Designing a minibinder against EspC

The target is the excreted virulence factor EspC (Type VII ESX diderm) from Rhodococcus.

Target sequence: MMTNPADLYDRARDALGQLRDLRRTLVALSREYAALEPHELAVDNLGEALTAGDAIAGILDGLSTVDRAIEDVDDALDHPLQLASRLGRLQPVRPEGK

Starting binder sequence: PSQEELEETVASLAKEFKQLAEEYAEIATPENKQTVIEFIEGLILAVSVLMLITKAIGSTSKELADLLDETYDRMEEILEKVKNN

Backbone model:
Amino acid sequence: MMTNPADLYDRARDALGQLRDLRRTLVALSREYAALEPHELAVDNLGEALTAGDAIAGILDGLSTVDRAIEDVDDALDHPLQLASRLGRLQPVRPEGK
Amino acid sequence: PSQEELEETVASLAKEFKQLAEEYAEIATPENKQTVIEFIEGLILAVSVLMLITKAIGSTSKELADLLDETYDRMEEILEKVKNN
């Protein structure tokens, strides 16, 4: 099997897409938790109601941090992505297509 | 998705980012070295995002935490080898 720079680039973008899909899943989950009243949790007494609220806030704060971190990943990859097609050109010979 | 499914997705992505870093390093030449370095740096940053996600989902899996730490460290080693080559 021959490693093709264009395939590596596509795999990297696909993996980053999966990372963004994972974030979307976490947002959907946190919205469902935010729709619940903490005191409606049957197992909880006073302390656990506060703990559920802290957990939801922590998830939302973590997602905001993930958003900023993903922007940093996009920024870090901006220049090498622009040059990625040139990796194929720097290879002296590569197989036709795949 | 369950907590376990989320953790498995994180682990799978961490392994893929590491493999991509290894494969990018394999195609490094003097002409493309800086581009390869920048790609690997971006992939390392993506692993750091996975670490943030692990915390956001409240994971207590020591195996996942160890995997992420080992993945990050390995990718930093790969990066240093490319930089010093």

Every structure here, and every gain, loss or tie in binding, is computed rather than measured.

Problem: Explain whether the binder's V10F variant gains or loses predicted affinity compared with the starting design.

Solution: Neither; predicted affinity is conserved. In the binder's first helix, V10 only grazes target L22, whereas F10 packs against it. Binder T9 and I53 lose their contacts with L22, so the ring seems to replace existing packing. The starting design remains the running best.

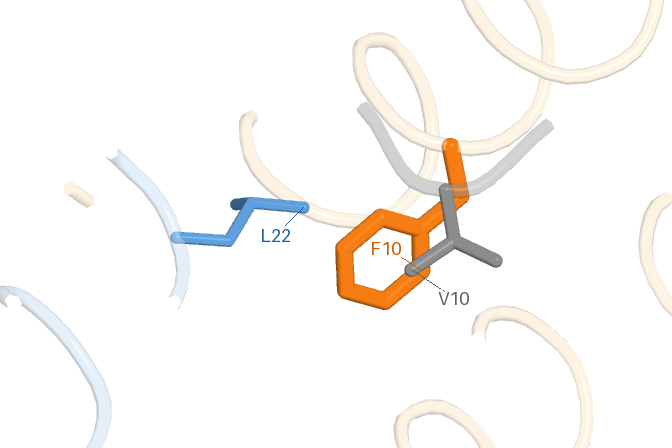
V10F beside target L22, with the old side chain gray, the new one orange and target residues blue. Here and below, any dashes link polar atoms that lie close in one sampled model; the text follows the consensus of the predictions, so the two can differ.

Problem: If E38W were made, would predicted binding suffer?

Solution: No, it would hold steady. E38, in the binder's second helix, hydrogen-bonds to target H79 and rests on P80. Tryptophan gives up that bond but lies against target H79, P80 and L83, apparently an even trade. It is not adopted.

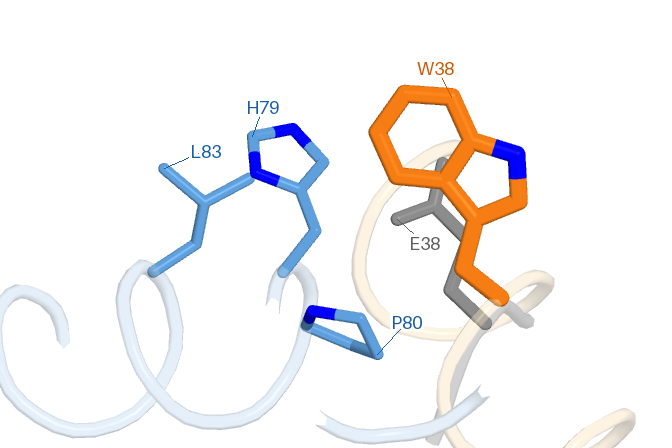
E38W with target H79, P80 and L83.

Problem: I'm deciding whether to order the I57V variant. Is it expected to bind better or worse than the running best?

Solution: Neither, it should be about the same. The shorter valine, in the second helix, nearly loses the contact isoleucine makes with target L26, which suggests that contact contributes little. I57 stays.

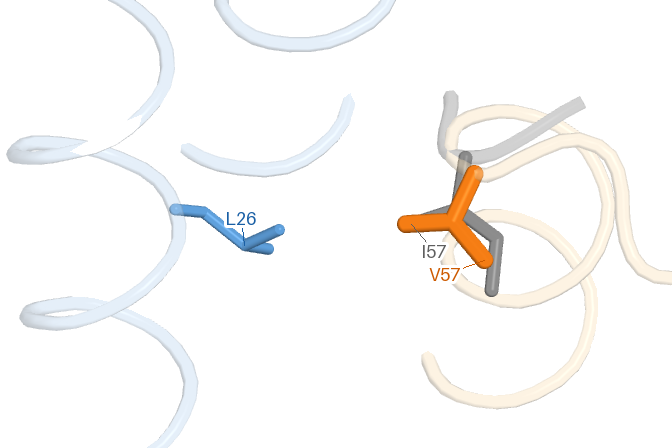
I57V with target L26.

Problem: Predict the outcome of E23K with Y24K on complex formation.

Solution: Complex formation is predicted to be disfavoured. Both first-helix positions still touch target L8, but E23's salt bridge to target R11 is gone. The binder also shifts, pulling its E38 and F39 off target P80. Positive charge near an arginine may be unwelcome, as may losing the tyrosine ring, but the effects cannot be separated. The pair is dropped.

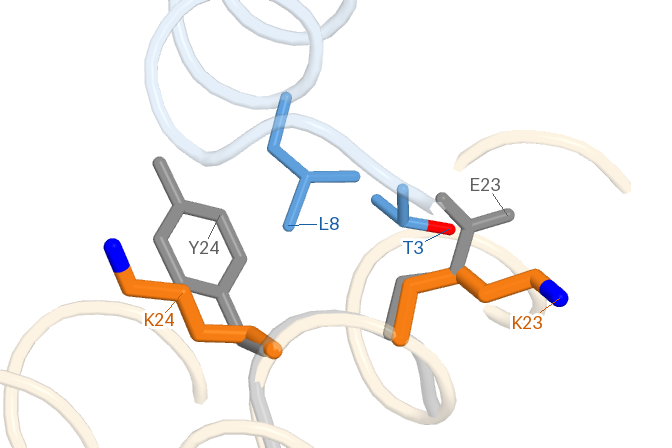
E23K and Y24K with target T3 and L8, the old binder overlaid on the new pose.

Problem: Determine whether L20Y retains, exceeds or falls short of the running best's predicted binding.

Solution: It falls short. L20, in the first helix, sits against target R11 and A12, and tyrosine extends to A15 as well. However, binder L13 leaves A15, and binder E16 loses its salt bridge to R11. The ring probably disturbs its neighbours, and leucine stays.

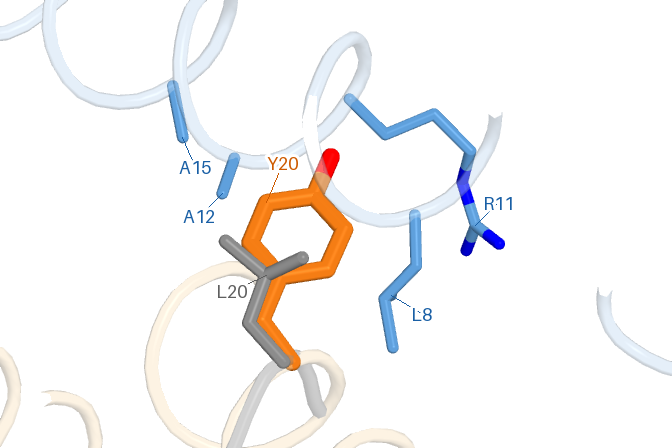
L20Y with target L8, R11, A12 and A15.

Problem: I'm planning to introduce L20M and Y24W. What happens to binding?

Solution: Predicted binding decreases. Methionine keeps leucine's contacts with target R11 and A12, and tryptophan adds target A84 to tyrosine's contact with L8. Binder A56 also gains target L63. These contacts do not explain the decline, and neither mutation is kept.

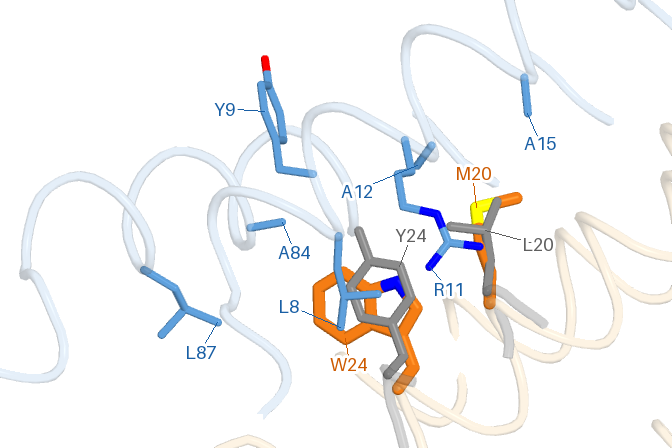
L20M and Y24W with nearby target residues, including L8, R11, A12 and A84.

Problem: Explain whether the L20W, Y24W variant gains or loses affinity compared with the running best.

Solution: It is predicted to lose affinity. W20 keeps target A12 and hydrogen-bonds to the backbone of L8 but leaves R11, while W24 spreads across target L8, A84 and L87. Binder E16 loses its salt bridge to R11, as with L20Y, and binder A56 leaves target G62. The added bulk may fit poorly, though neither mutation can be blamed alone. Both are discarded.

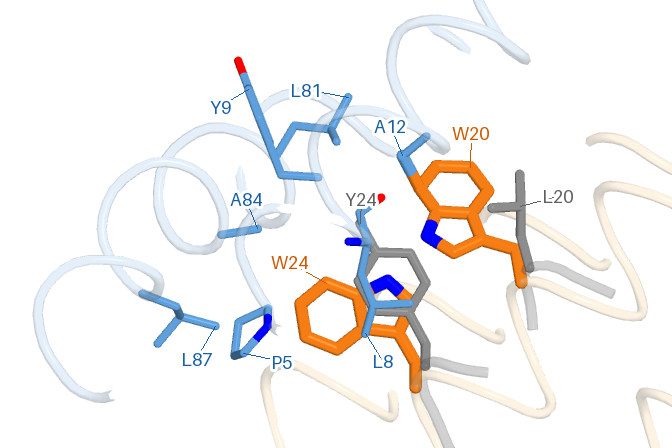
L20W and Y24W with nearby target residues, including L8, A12, A84 and L87.

Problem: If V49A were made, would predicted binding suffer?

Solution: No, it would actually improve. V49, in the second helix, packs against target L19 and A69. With alanine the binder shifts, and this position meets target T65 and V66 instead. A smaller side chain plausibly lets the helices settle together better, even though binder E38 and F39 lose target P80, and F39 loses L81. This variant becomes the running best.

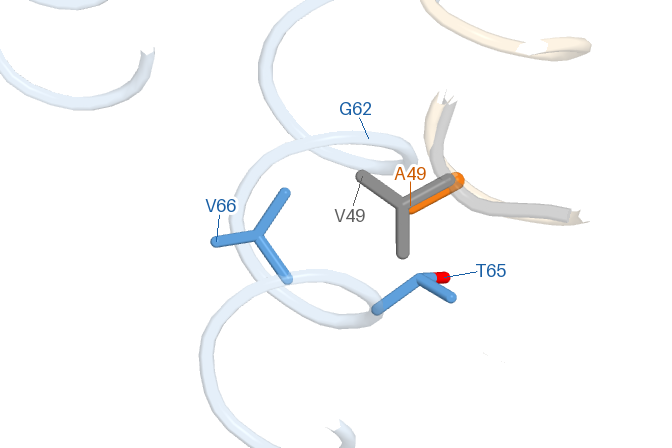
V49A with target G62, T65 and V66, the old binder overlaid on the new pose.

Problem: I'm deciding whether to add T35I to the running best. Would it bind better or worse?

Solution: Worse; predicted binding drops. T35, in the second helix, now only brushes target A76 and L81. Isoleucine packs against target P80 and L83 as the binder moves, and binder F39 regains P80. The extra hydrophobic contact does not account for the drop, though the repositioning might. T35 stays.

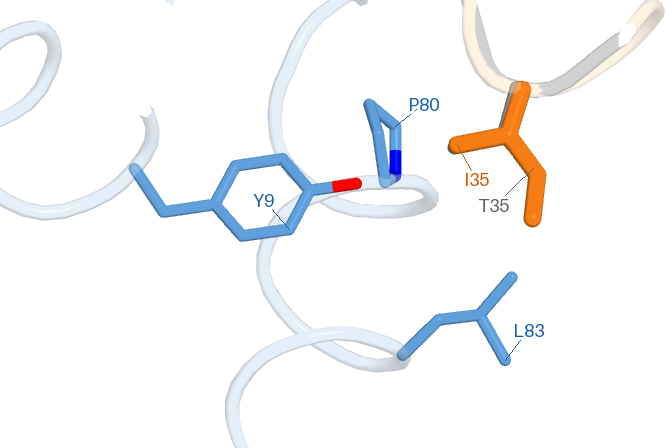
T35I with target Y9, P80 and L83, the old binder overlaid on the new pose.

Problem: Predict the outcome of F39W on complex formation.

Solution: Complex formation is predicted to be disfavoured. F39, in the second helix, lies against target A12, V73 and L77. Tryptophan keeps only L77 of these and picks up P80. The binder shifts and makes new contacts, including a hydrogen bond from its Y24 to the backbone of target L8, yet the larger ring may be too bulky to seat well. It is set aside.

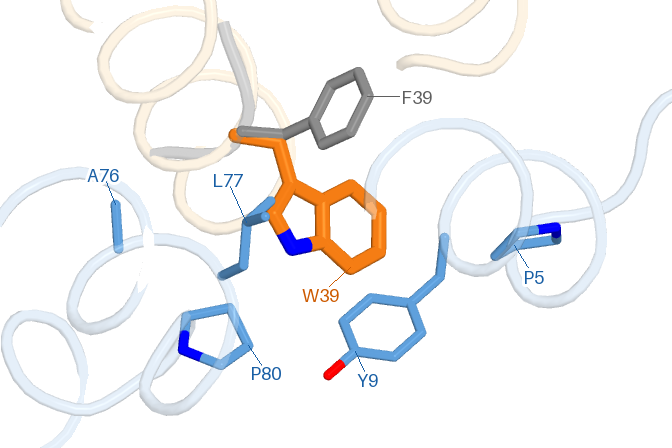
F39W with target P5, Y9, A76, L77 and P80, the old binder overlaid on the new pose.

Problem: Determine whether I57L retains, exceeds or falls short of the running best's predicted binding.

Solution: It falls short. Here I57 only skims target L29 and V43, while leucine packs against target L26. The binder shifts, its T35 gaining target P80 and its P1 losing T25. As with I57V, closer contact with L26 does not track better predicted binding. Isoleucine remains.

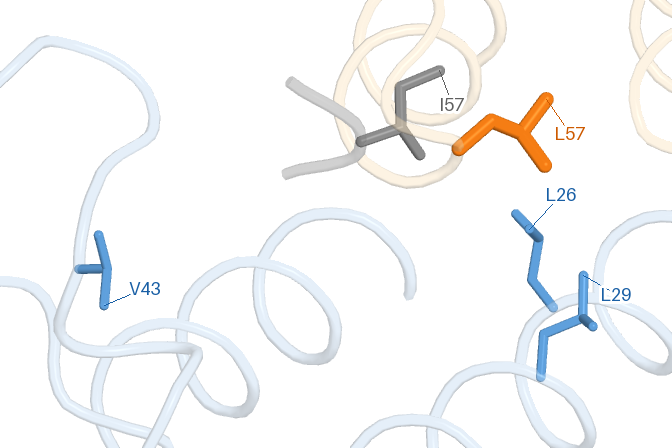
I57L with target L26, L29 and V43.

Problem: I'm planning to introduce E31H. What happens to binding?

Solution: It is predicted to decrease. Neither residue at this second-helix position makes lasting contact with the target, so the contacts offer no explanation. An effect on the binder's own charge or helix stability is possible. E31 is retained.

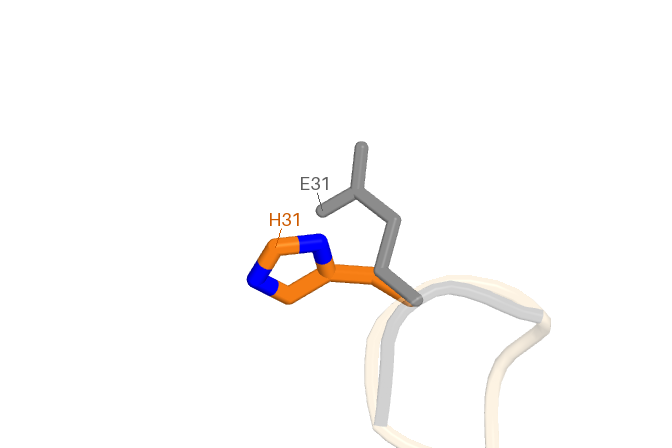
E31H, with the old binder overlaid on the new pose and no target residue near enough to draw.

Problem: Explain whether the F39L variant gains or loses affinity compared with the running best.

Solution: It gains predicted affinity. The binder shifts, and position 39 trades target A12, V73 and L77 for P80 and L81. Binder T35 and E38 also reach target P80 and A56 reaches G62, although binder L13 leaves target L19. Given the result with tryptophan, this site appears to prefer a smaller hydrophobic side chain. The running best now carries V49A and F39L.

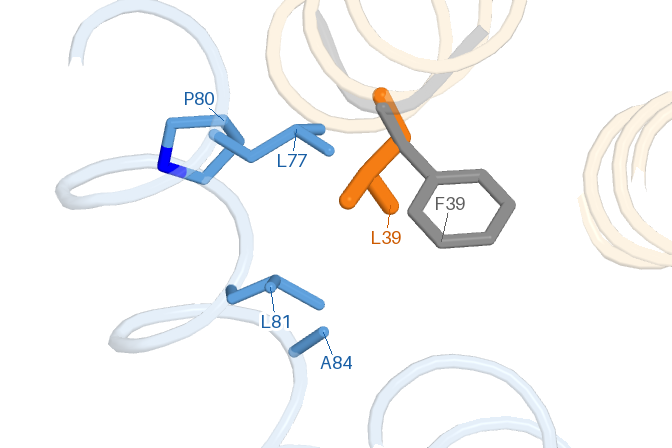
F39L with target L77, P80, L81 and A84, the old binder overlaid on the new pose.

Problem: If E23Q were made, would predicted binding suffer?

Solution: No, it would hold steady. Glutamine loses glutamate's contact with target T3 but keeps L8, and replaces the salt bridge to target R11 with a hydrogen bond. Binder Q19 also bonds to R11, while binder F17 leaves target L19. Neutral polar partners seem adequate for this arginine. The running best keeps E23.

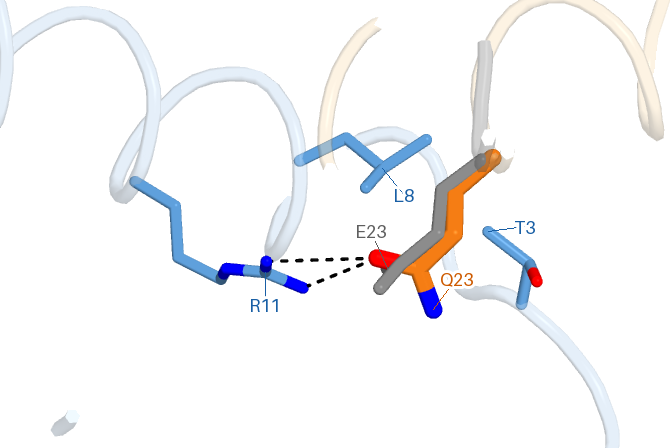
E23Q with target T3, L8 and R11.

Problem: I'm deciding whether to order the A49E, L50V variant. Should it bind better or worse than the running best?

Solution: Much worse; predicted binding drops sharply. A49 only lightly touches target A69 and I70, whereas glutamate pushes among target L19, A69, I70 and V73 and hydrogen-bonds to the backbone of I70. Shortening binder L50 nearly removes its contact with target L19, and binder L20, T35 and L52 lose contacts too. Burying a charge among hydrophobic residues is a likely cost, though L50V may share the blame. Neither is kept.

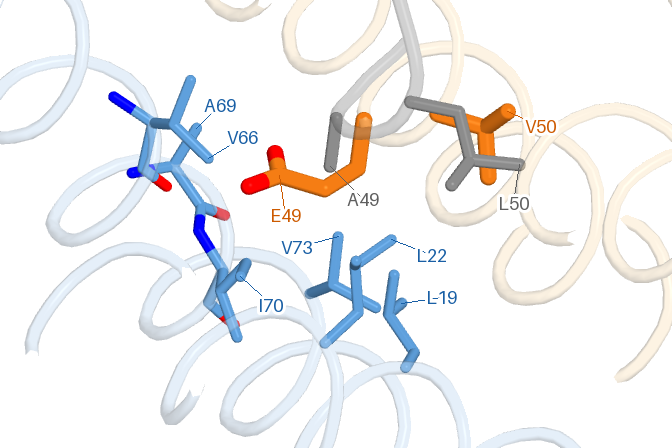
A49E and L50V with target L19, L22, V66, A69, I70 and V73.

Problem: Predict the outcome of E16W with L43Q on complex formation.

Solution: Complex formation is predicted to be favoured. In the first helix, W16 gives up E16's salt bridge to target R11 and lies across target D14, A15 and Q18. In the second, position 43 only grazes target L77 either way. Binder L13 trades target A15 for L19, binder Y24 and I27 gain target A12 and T3 respectively, and binder L20 loses L8. The ring's broad contact is a plausible source of the gain, but neither mutation is tested alone. Both are carried forward.

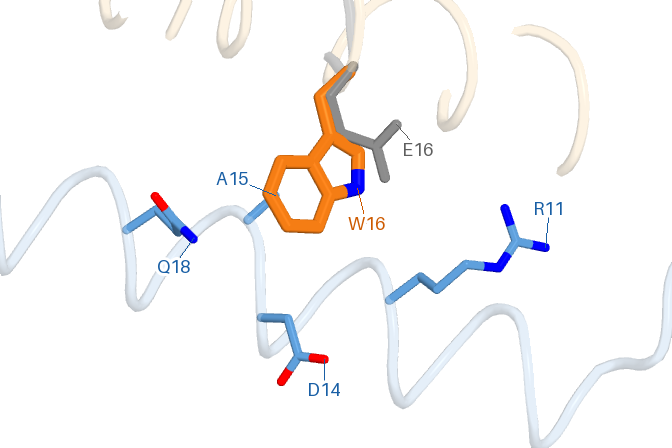
E16W with target R11, D14, A15 and Q18.

The best design overall combines E16W, F39L, L43Q and V49A. It is predicted to bind far better than the starting design, with a confidently modelled interface.

Final binder sequence: PSQEELEETVASLAKWFKQLAEEYAEIATPENKQTVIELIEGQILAVSALMLITKAIGSTSKELADLLDETYDRMEEILEKVKNN

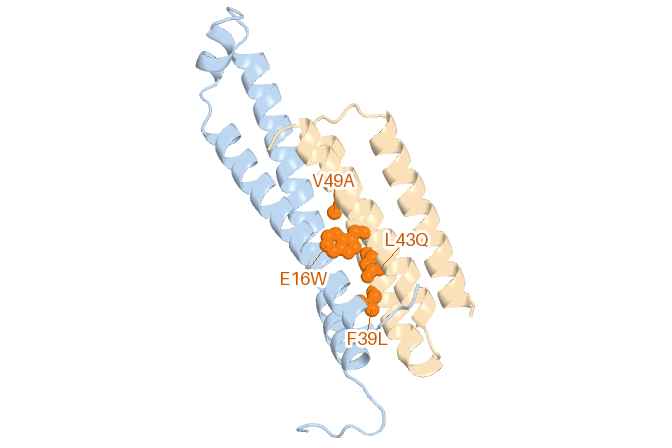
The whole final complex, with the target pale blue, the binder pale orange and side chains that differ from the start as orange spheres.

The predictions favor a largely hydrophobic face built from two binder helices. On the first, L13, F17, L20 and Y24 cover the target from L8 to L19, while E23 pairs with target R11, a role glutamine can also fill. Tryptophan at binder position 16, tested alongside Q43, suits the surface around target A15. On the second helix, binder L45, A46, L52, I53 and A56 cover the target from G62 to V73, with I53 also reaching L22 and L26. The clearest preferences are for less bulk: alanine at binder position 49, facing target A69, and leucine at 39, against target P80, L81 and A84.

The predictions argue most strongly against glutamate at binder position 49 combined with a shortened 50. They also disfavour aromatic rings at 20, tryptophan at 39, lysines at 23 and 24 together, and the mutations T35I, I57L and E31H. Tryptophan at 24 appears only in losing pairs. Extra contacts alone are a poor guide, since several variants add them and are still predicted to bind less well.